Exploring a minibinder's interface with COQ4

The starting design is a 65-residue minibinder whose two helices lie against a largely helical, hydrophobic surface of its target, the ubiquinone biosynthesis protein COQ4 from Flavobacterium. All structures and binding effects here come from computation, not measurement.

Target sequence: MISIIQQLKTLKVTGGIIWLLEFIHGKNYLTPKLNYLRTLQLGTVGREVAEMLDSKQYRLIPKFENHDLKHIVLEYEMSMKDEIRMQAYLIGNGNFTFPCLIFFSLGTFYPSIWKDLLNEYKQGKTTKSIHFLTLDDCMELKLIDIKNEYGRRKITN

Starting binder: MKKKILRKLADEWYYKSKKFIKNFEEGVKDEGDEDTKDFIKILKKISKNFSSYLKDFIDELDDDD

Predicted starting complex, target first:
């Protein structure tokens, strides 16, 4: 999230987009929930979300919980290019959540990945829809099981 | 933060999304397959209501001081 804001600033995007992202990212934290996720066993969905957020010094933000879940399950990095790639995948997968739409408009700044976006869309059409999966429903479940059901590629031990 | 200001900024983001879709369609026009056509149709449909979708999201936020 913070890295995304820095990348937007270096592209000289209008202040409105940057301000909105800083508003969403920086103001309304779900700290008690993040603390609970930190207590879960390694390898659970919730613990892996907490590890990802802590490794980047990010916070758990309202309305973005299921967005962060998708990064872990679908194995997209937190880079700007991967945020946009994930949106294309989710559109193919049937996912129309409002946080996903925020990142959609950023594709203008990354023409080098536009054919990747088409491939991500096609891949999303072929996998089980992750649209209704929520962090609350799966945070205590094993991540490998969730990836085998909803992931972009089959995970083998 | 005042939601009225955020809604004005949503219109600016709508303009950016229209630009993206126009340039993207031009950039992939030679792909020609059905999935490419469907993707473009979905993007255009989303774009028609992009400002409204973003404004609905903003209205769900708690920003009273």
């Amino acid at each position: 999230m913070i890295s995304i804001i820095q990348q937007l600033k270096t592209l000289k995007v209008t202040g409105g987009i940057i301000w909105l992202l800083e508003f969403i990212h920086g103001k309304n934290y779900l700290t008690p929930k993040l603390n609970y996720l930190r207590t879960l066993q390694l390898g659970t969905v919730g613990r892996e979300v907490a590890e990802m957020l802590d490794s980047k010094q990010y916070r758990l933000i309202p309305k973005f919980e299921n967005h962060d879940l998708k990064h872990i399950v679908l194995e997209y990095e937190m880079s700007m290019k991967d945020e946009i790639r994930m949106q294309a995948y989710l559109i193919g997968n049937g996912n129309f959540t409002f946080p996903c739409l925020i990142f959609f408009s950023l594709g203008t700044f990354y023409p080098s990945i536009w054919k990747d976006l088409l491939n991500e869309y096609k891949q999303g059409k072929t996998t089980k829809s992750i649209h209704f999966l929520t962090l609350d429903d799966c945070m205590e479940l094993k991540l490998i099981d969730i990836k085998n059901e909803y992931g972009r590629r089959k995970i083998t031990n | 933060m005042k939601k009225k200001i955020l809604r004005k900024l949503a219109d600016e983001w709508y303009y950016k999304s229209k630009k993206f879709i126009k340039n993207f369609e031009e950039g992939v026009k030679d792909e020609g397959d059905e999935d490419t056509k469907d993707f473009i149709k979905i993007l255009k449909k989303i774009s028609k209501n992009f400002s409204s979708y973003l404004k609905d999201f903003i209205d769900e936020l708690d920003d009273d001081d």

On the binder's first helix, W13 rests against target I17, L20 and I102, while binder F20 and F24 meet target W114. On the second, binder F39 nestles among target A88, I91, L117, L118 and Y121. Around the turn between the helices, binder E31, D33 and D35 form salt bridges with target K115, K122 and K125. Each trial makes one or more replacements in the running best, initially this design, and is judged against it.

1. How does D to L at position 63 look for binding? Unremarkable, with predicted binding about the same. In the binder's tail, D63 only grazes target F23, and the leucine only grazes target W19. Binder L61 also loses its contact with target F23. A greasier side chain seems to offer little without a snug place to sit, and the starting design remains the running best.

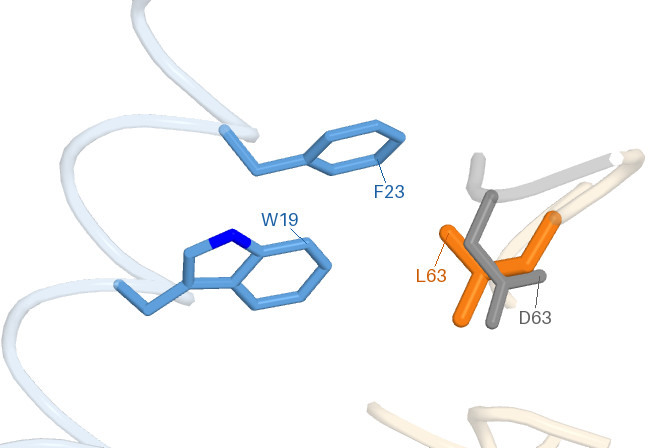
D to L at position 63 near target W19 and F23, with the old binder laid onto the new pose, the old side chain gray, the new one orange and target residues blue. Dashes in these pictures mark polar contacts in a single prediction; a bond that most other predictions lack is treated as absent in the text.

2. If the binder carried F to N at position 50, would its binding get stronger? No, it is predicted to stay about the same. Both side chains reach target L101 from the second helix. The binder shifts, bringing its W13 against target L101, while binder L6, L9 and F57 lose target W19, G16 and I24, respectively. The interface apparently adjusts to the missing ring, but F50 stays.

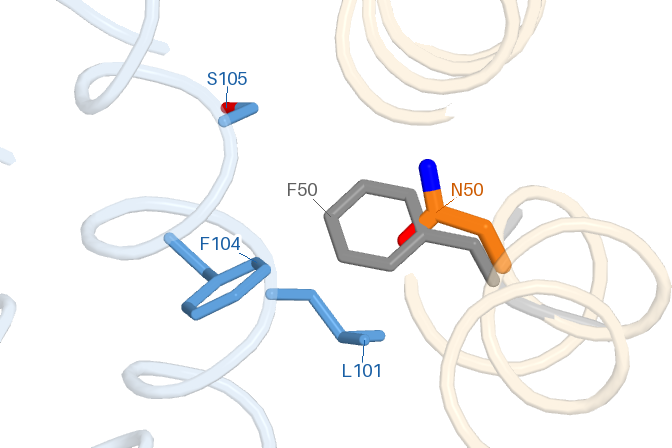
F to N at position 50, with target L101, F104 and S105.

3. Does D to Y at position 38 reduce how well the binder holds onto the target? Yes, the predicted hold is reduced. Binder D38, on the second helix, only skims target Y121 and K125. The tyrosine variant cannot be placed on the target with confidence, so there are no reliable new contacts to explain the loss. The aspartate is kept.

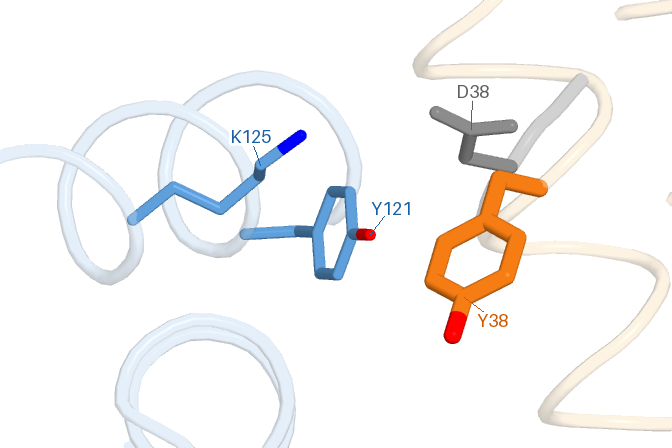
D to Y at position 38, with target Y121 and K125.

4. Is the combination of W to F at position 13, F to Y at position 24 and F to L at position 39 deleterious to binding? Yes, it is predicted to be deleterious. The original rings all lie against hydrophobic surface, including target I102, W114 and Y121, and the variant's placement is uncertain. Shrinking two side chains and adding a hydroxyl to another may spoil the fit, though no single replacement can be blamed. None is carried forward.

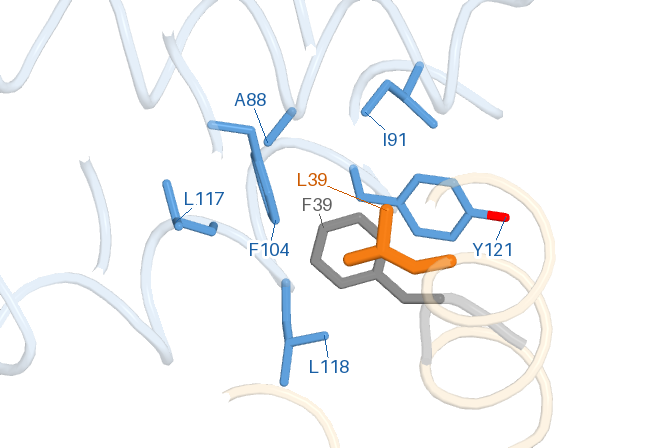
F to L at position 39, among target A88, I91, F104, L117, L118 and Y121.

5. Might the variant with L to F at position 43 be expected to bind more poorly? Yes, poorer binding is expected. Binder L43 meets target F104 from the second helix, whereas the phenylalanine variant has no dependable bound arrangement. A broad, rigid ring may be too bulky for this spot, although there are no new contacts to confirm that. The running best is unchanged.

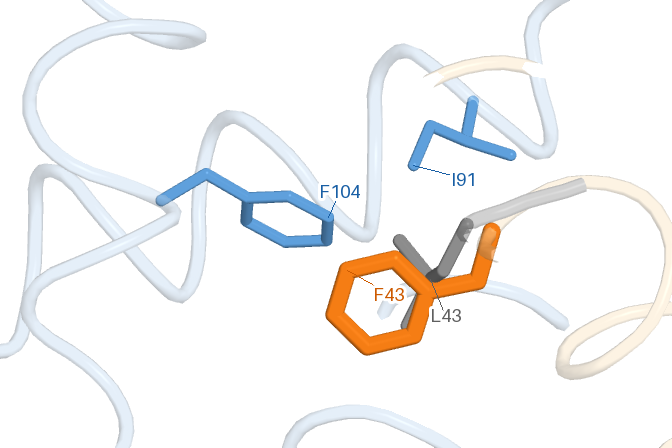
L to F at position 43, with target I91 and F104.

6. How does F to L at position 57 look for binding? Promising: predicted binding improves. Late in the second helix, binder F57 touches target I24, K63 and F98, of which leucine keeps only I24. The binder shifts, however, and its F50, L54 and L61 gain target F98, I17 and L20, respectively, while its W13 loses target I102. The smaller side chain may let the rest of the helix settle more comfortably. This becomes the running best.

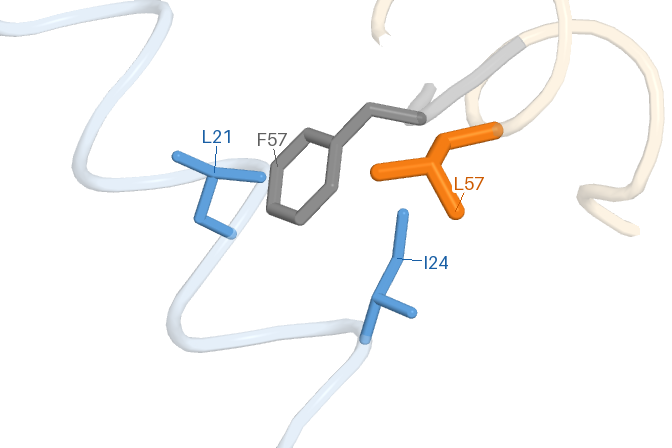
F to L at position 57 near target L21 and I24, with the old binder laid onto the new pose.

7. If the binder carried K to Q at position 16, would its binding get stronger? Yes, it is predicted to strengthen. On the first helix, lysine merely brushes target V13, while glutamine sits against target T10. Binder L9 gains target V13, and binder W13 returns to target I102, trading a hydrogen bond with target S105 for one with the I102 backbone. Binder I42 and I46 lose target F96. A neutral amide may suit this mostly uncharged patch better than a positive charge does, and Q16 joins the running best.

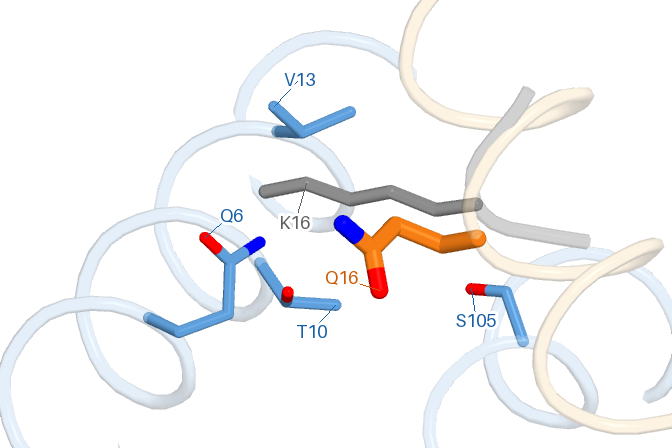
K to Q at position 16, with target Q6, T10, V13 and S105.

8. Does I to K at position 5 loosen the binder's hold? No, the modelled hold is essentially unaffected. Neither residue makes lasting contact with the target from this early part of the first helix, which probably explains why exchanging a hydrophobic side chain for a charged one matters so little. The binder keeps I5.

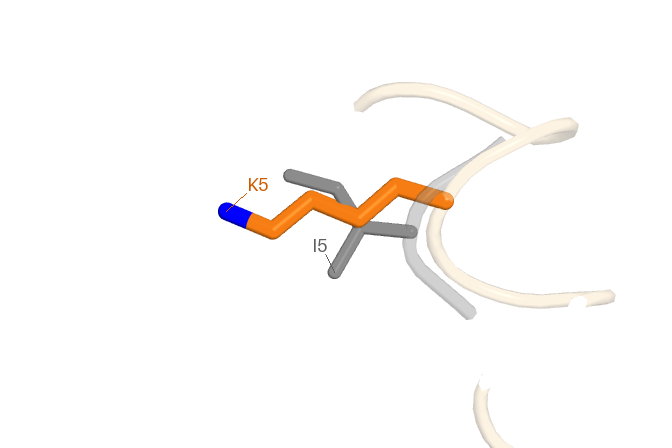
I to K at position 5, with no target residue close enough to be drawn.

9. Is N to K at position 49 deleterious to binding? No, it is predicted to be neutral. This position is on the second helix, but neither asparagine nor lysine engages the target consistently. The added charge appears to have no partner, and the replacement is not kept.

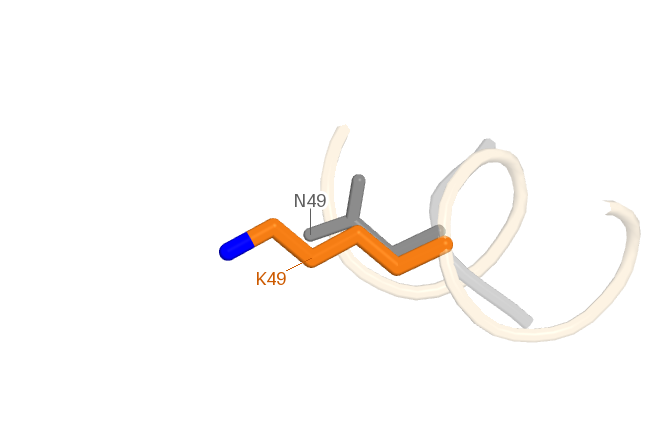
N to K at position 49, with no target residue near enough to show.

10. Might the variant with S to T at position 17 bind more poorly? No; computed binding is similar. Binder S17, on the first helix, fits against target S105, while threonine makes only glancing contact with target F104 and S105. Its extra methyl group seems to be tolerated without adding useful packing, so serine stays.

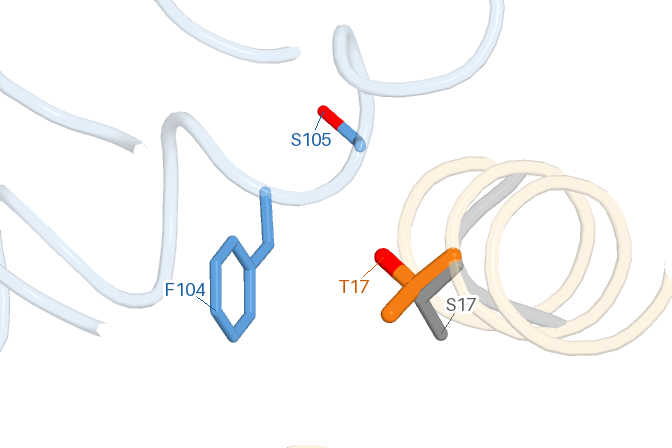
S to T at position 17, with target F104 and S105.

11. How does Y to T at position 53 look for binding? Poor; predicted binding deteriorates. Both residues touch target F98 from the second helix, but binder W13, Q16 and L57 lose target I102, T10 and I24, respectively. Tyrosine's broad ring may brace the binder against target F98 in a way that a short side chain cannot. The binder retains Y53.

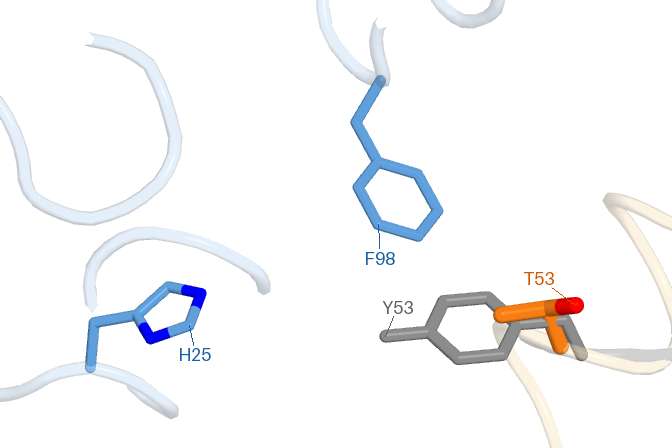
Y to T at position 53, with target H25 and F98.

12. If the binder carried G to F at position 27, L to M at position 43 and D to Q at position 65, would its binding get stronger? Yes, stronger binding is predicted. Near the end of the first helix, glycine hardly reaches target W114, whereas phenylalanine lies against target W114 and K115. Flexible methionine preserves leucine's contact with target F104, and the tail's position 65 has no stable contact either way. Binder F24 and V28 lose target L118, and binder E31 loses its salt bridge to target K115. The new ring could help offset those losses, but this trial cannot assign credit. All three replacements enter the running best.

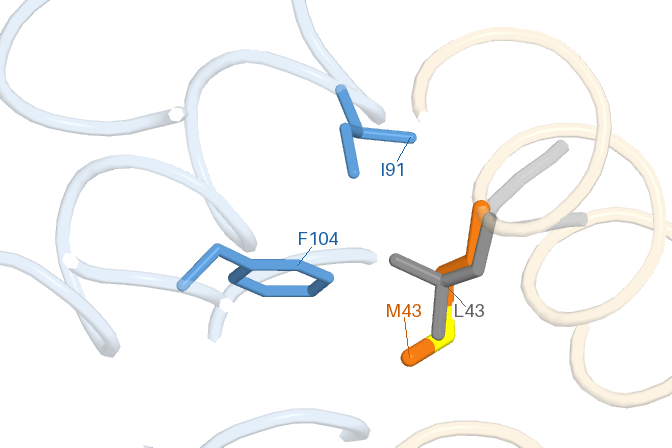
L to M at position 43, with target I91 and F104.

13. Do E to F at position 31, F to Y at position 50 and Y to S at position 53 together reduce the binder's hold? Yes, the computed hold is reduced. In the connecting loop, E31 rests on target L118, which phenylalanine only grazes. Binder Y50 keeps target F98 and L101 but exchanges I102 for C100, and binder S53 lets go of target F98. Binder I42 and I46 gain target Y121 and F96, while binder W13 and Q16 lose target I102 and T10. Losing the ring at 53 echoes trial 11, though any of the replacements could contribute. The set is dropped.

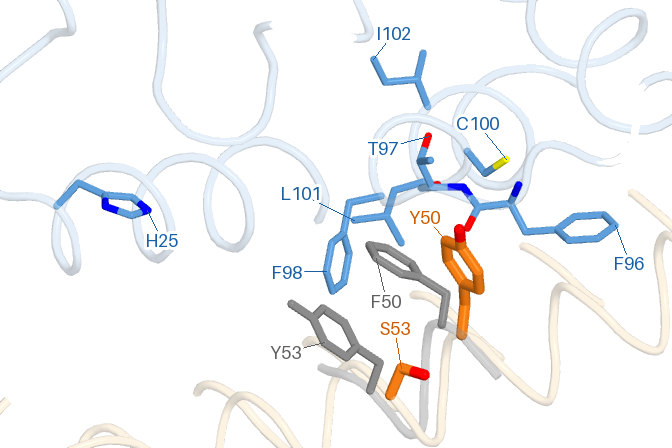
F to Y at position 50 and Y to S at position 53, with target residues including F98, C100, L101 and I102.

14. Is I to D at position 42 deleterious to binding? No, the prediction is neutral. On the second helix, aspartate keeps isoleucine's contact with target I91 and adds packing and a hydrogen bond with target Y121. Binder D38 gains target Y121 and a salt bridge to target K125, and binder I46 gains target F96. Meanwhile, binder M1, W13 and E31 lose target W19, L101 and L118. Gains and losses seem to cancel, and I42 stays.

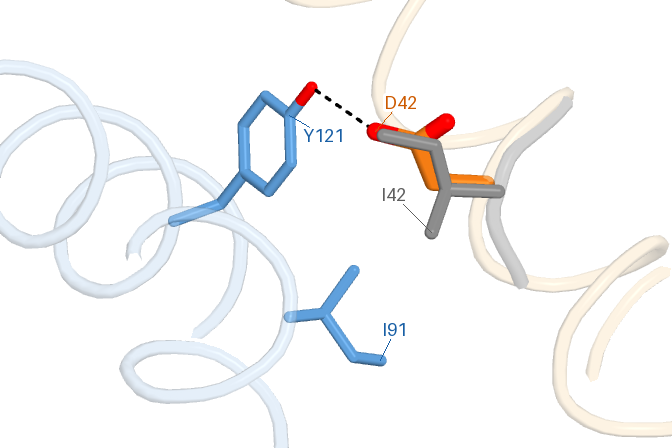
I to D at position 42, with target I91 and Y121.

15. Might the variant with F to A at position 39 bind more poorly? Yes, poorer binding is expected. Phenylalanine fills the pocket formed by target A88, I91, L117, L118 and Y121, while alanine reaches only Y121. Binder I42 also picks up target Y121, but binder E12 and W13 lose contact with target K9 and L101. A lone methyl group probably leaves this hydrophobic space underfilled, and F39 is retained.

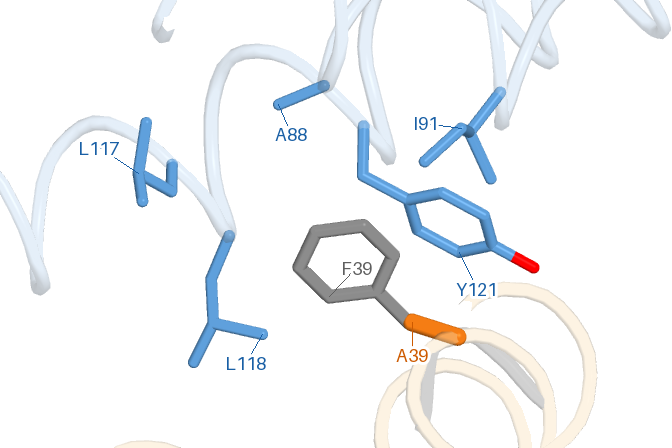
F to A at position 39, among target A88, I91, L117, L118 and Y121.

16. How do W to Y at position 13, F to Y at position 24 and F to V at position 50 look for binding? Poor; modelled binding deteriorates. Binder Y13 keeps target S105 but lacks tryptophan's packing and backbone hydrogen bonds with target L101 and I102. Binder V50 loses target I102 too, and binder Q16 loses target T10. There are gains, including hydrogen bonds from binder Y24 to the backbone of target W114 and L118, and new second-helix contacts with target F96 and F98. Uncovering target I102 may outweigh these, but the effects cannot be separated. None of the replacements is kept.

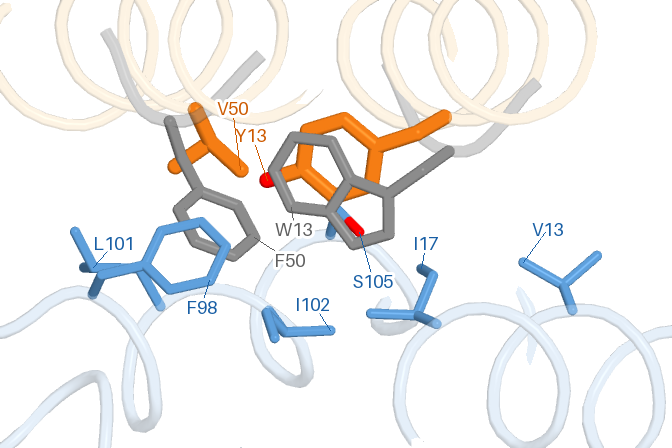
W to Y at position 13 and F to V at position 50, with target V13, I17, F98, L101, I102 and S105.

17. If the binder carried F to L at position 27, would its binding get stronger? No, it is predicted to weaken instead. Phenylalanine spans target W114 and K115, while leucine touches only W114. The flat ring probably covers the tryptophan and the lysine's hydrocarbon stem more fully. This single replacement supports a role for F27 in the gain of trial 12, and F27 stays.

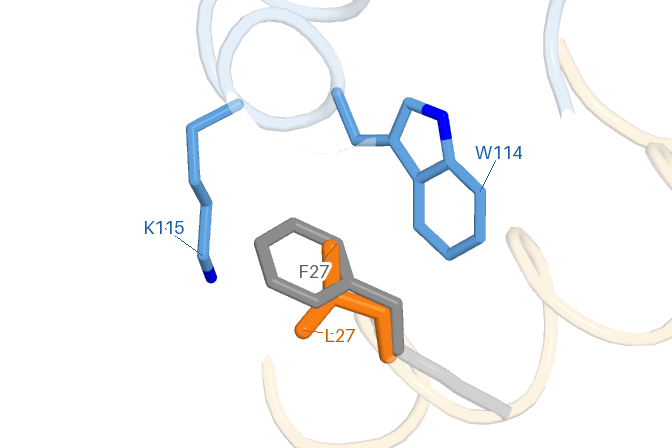
F to L at position 27, with target W114 and K115.

The overall best is the design from trial 12. It carries K to Q at position 16, G to F at position 27, L to M at position 43, F to L at position 57 and D to Q at position 65. It is predicted to bind far better than the starting design, and its interface is modelled with confidence.

Final binder: MKKKILRKLADEWYYQSKKFIKNFEEFVKDEGDEDTKDFIKIMKKISKNFSSYLKDLIDELDDDQ

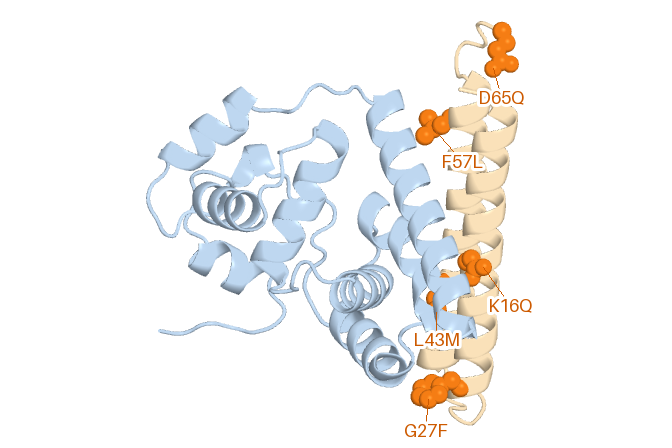
The whole final complex, with the target pale blue, the binder pale orange and the side chains that differ from the start as orange spheres.

For this target, the predictions favor aromatic side chains spread along both binder helices. The clearest cases are binder F39 in the pocket around target I91 and L117, binder F27 across target W114 and K115, and binder Y53 against target F98. Binder W13, F20 and F24 also sit in the heart of the modelled interface, although W13 and F24 are changed only in combinations and F20 is untested. Also untested are binder E12, D33 and D35, whose negative charges pair with target lysines.

Elsewhere, the predictions favor neutral glutamine over lysine at binder position 16, leucine over phenylalanine at 57, and leucine or methionine at 43. The single replacements tried at 5, 17, 42, 49, 50 and 63 make little predicted difference. The changes to avoid, by these predictions, are introducing tyrosine at 38 or phenylalanine at 43, and trading the rings at 27, 39 or 53 for smaller side chains.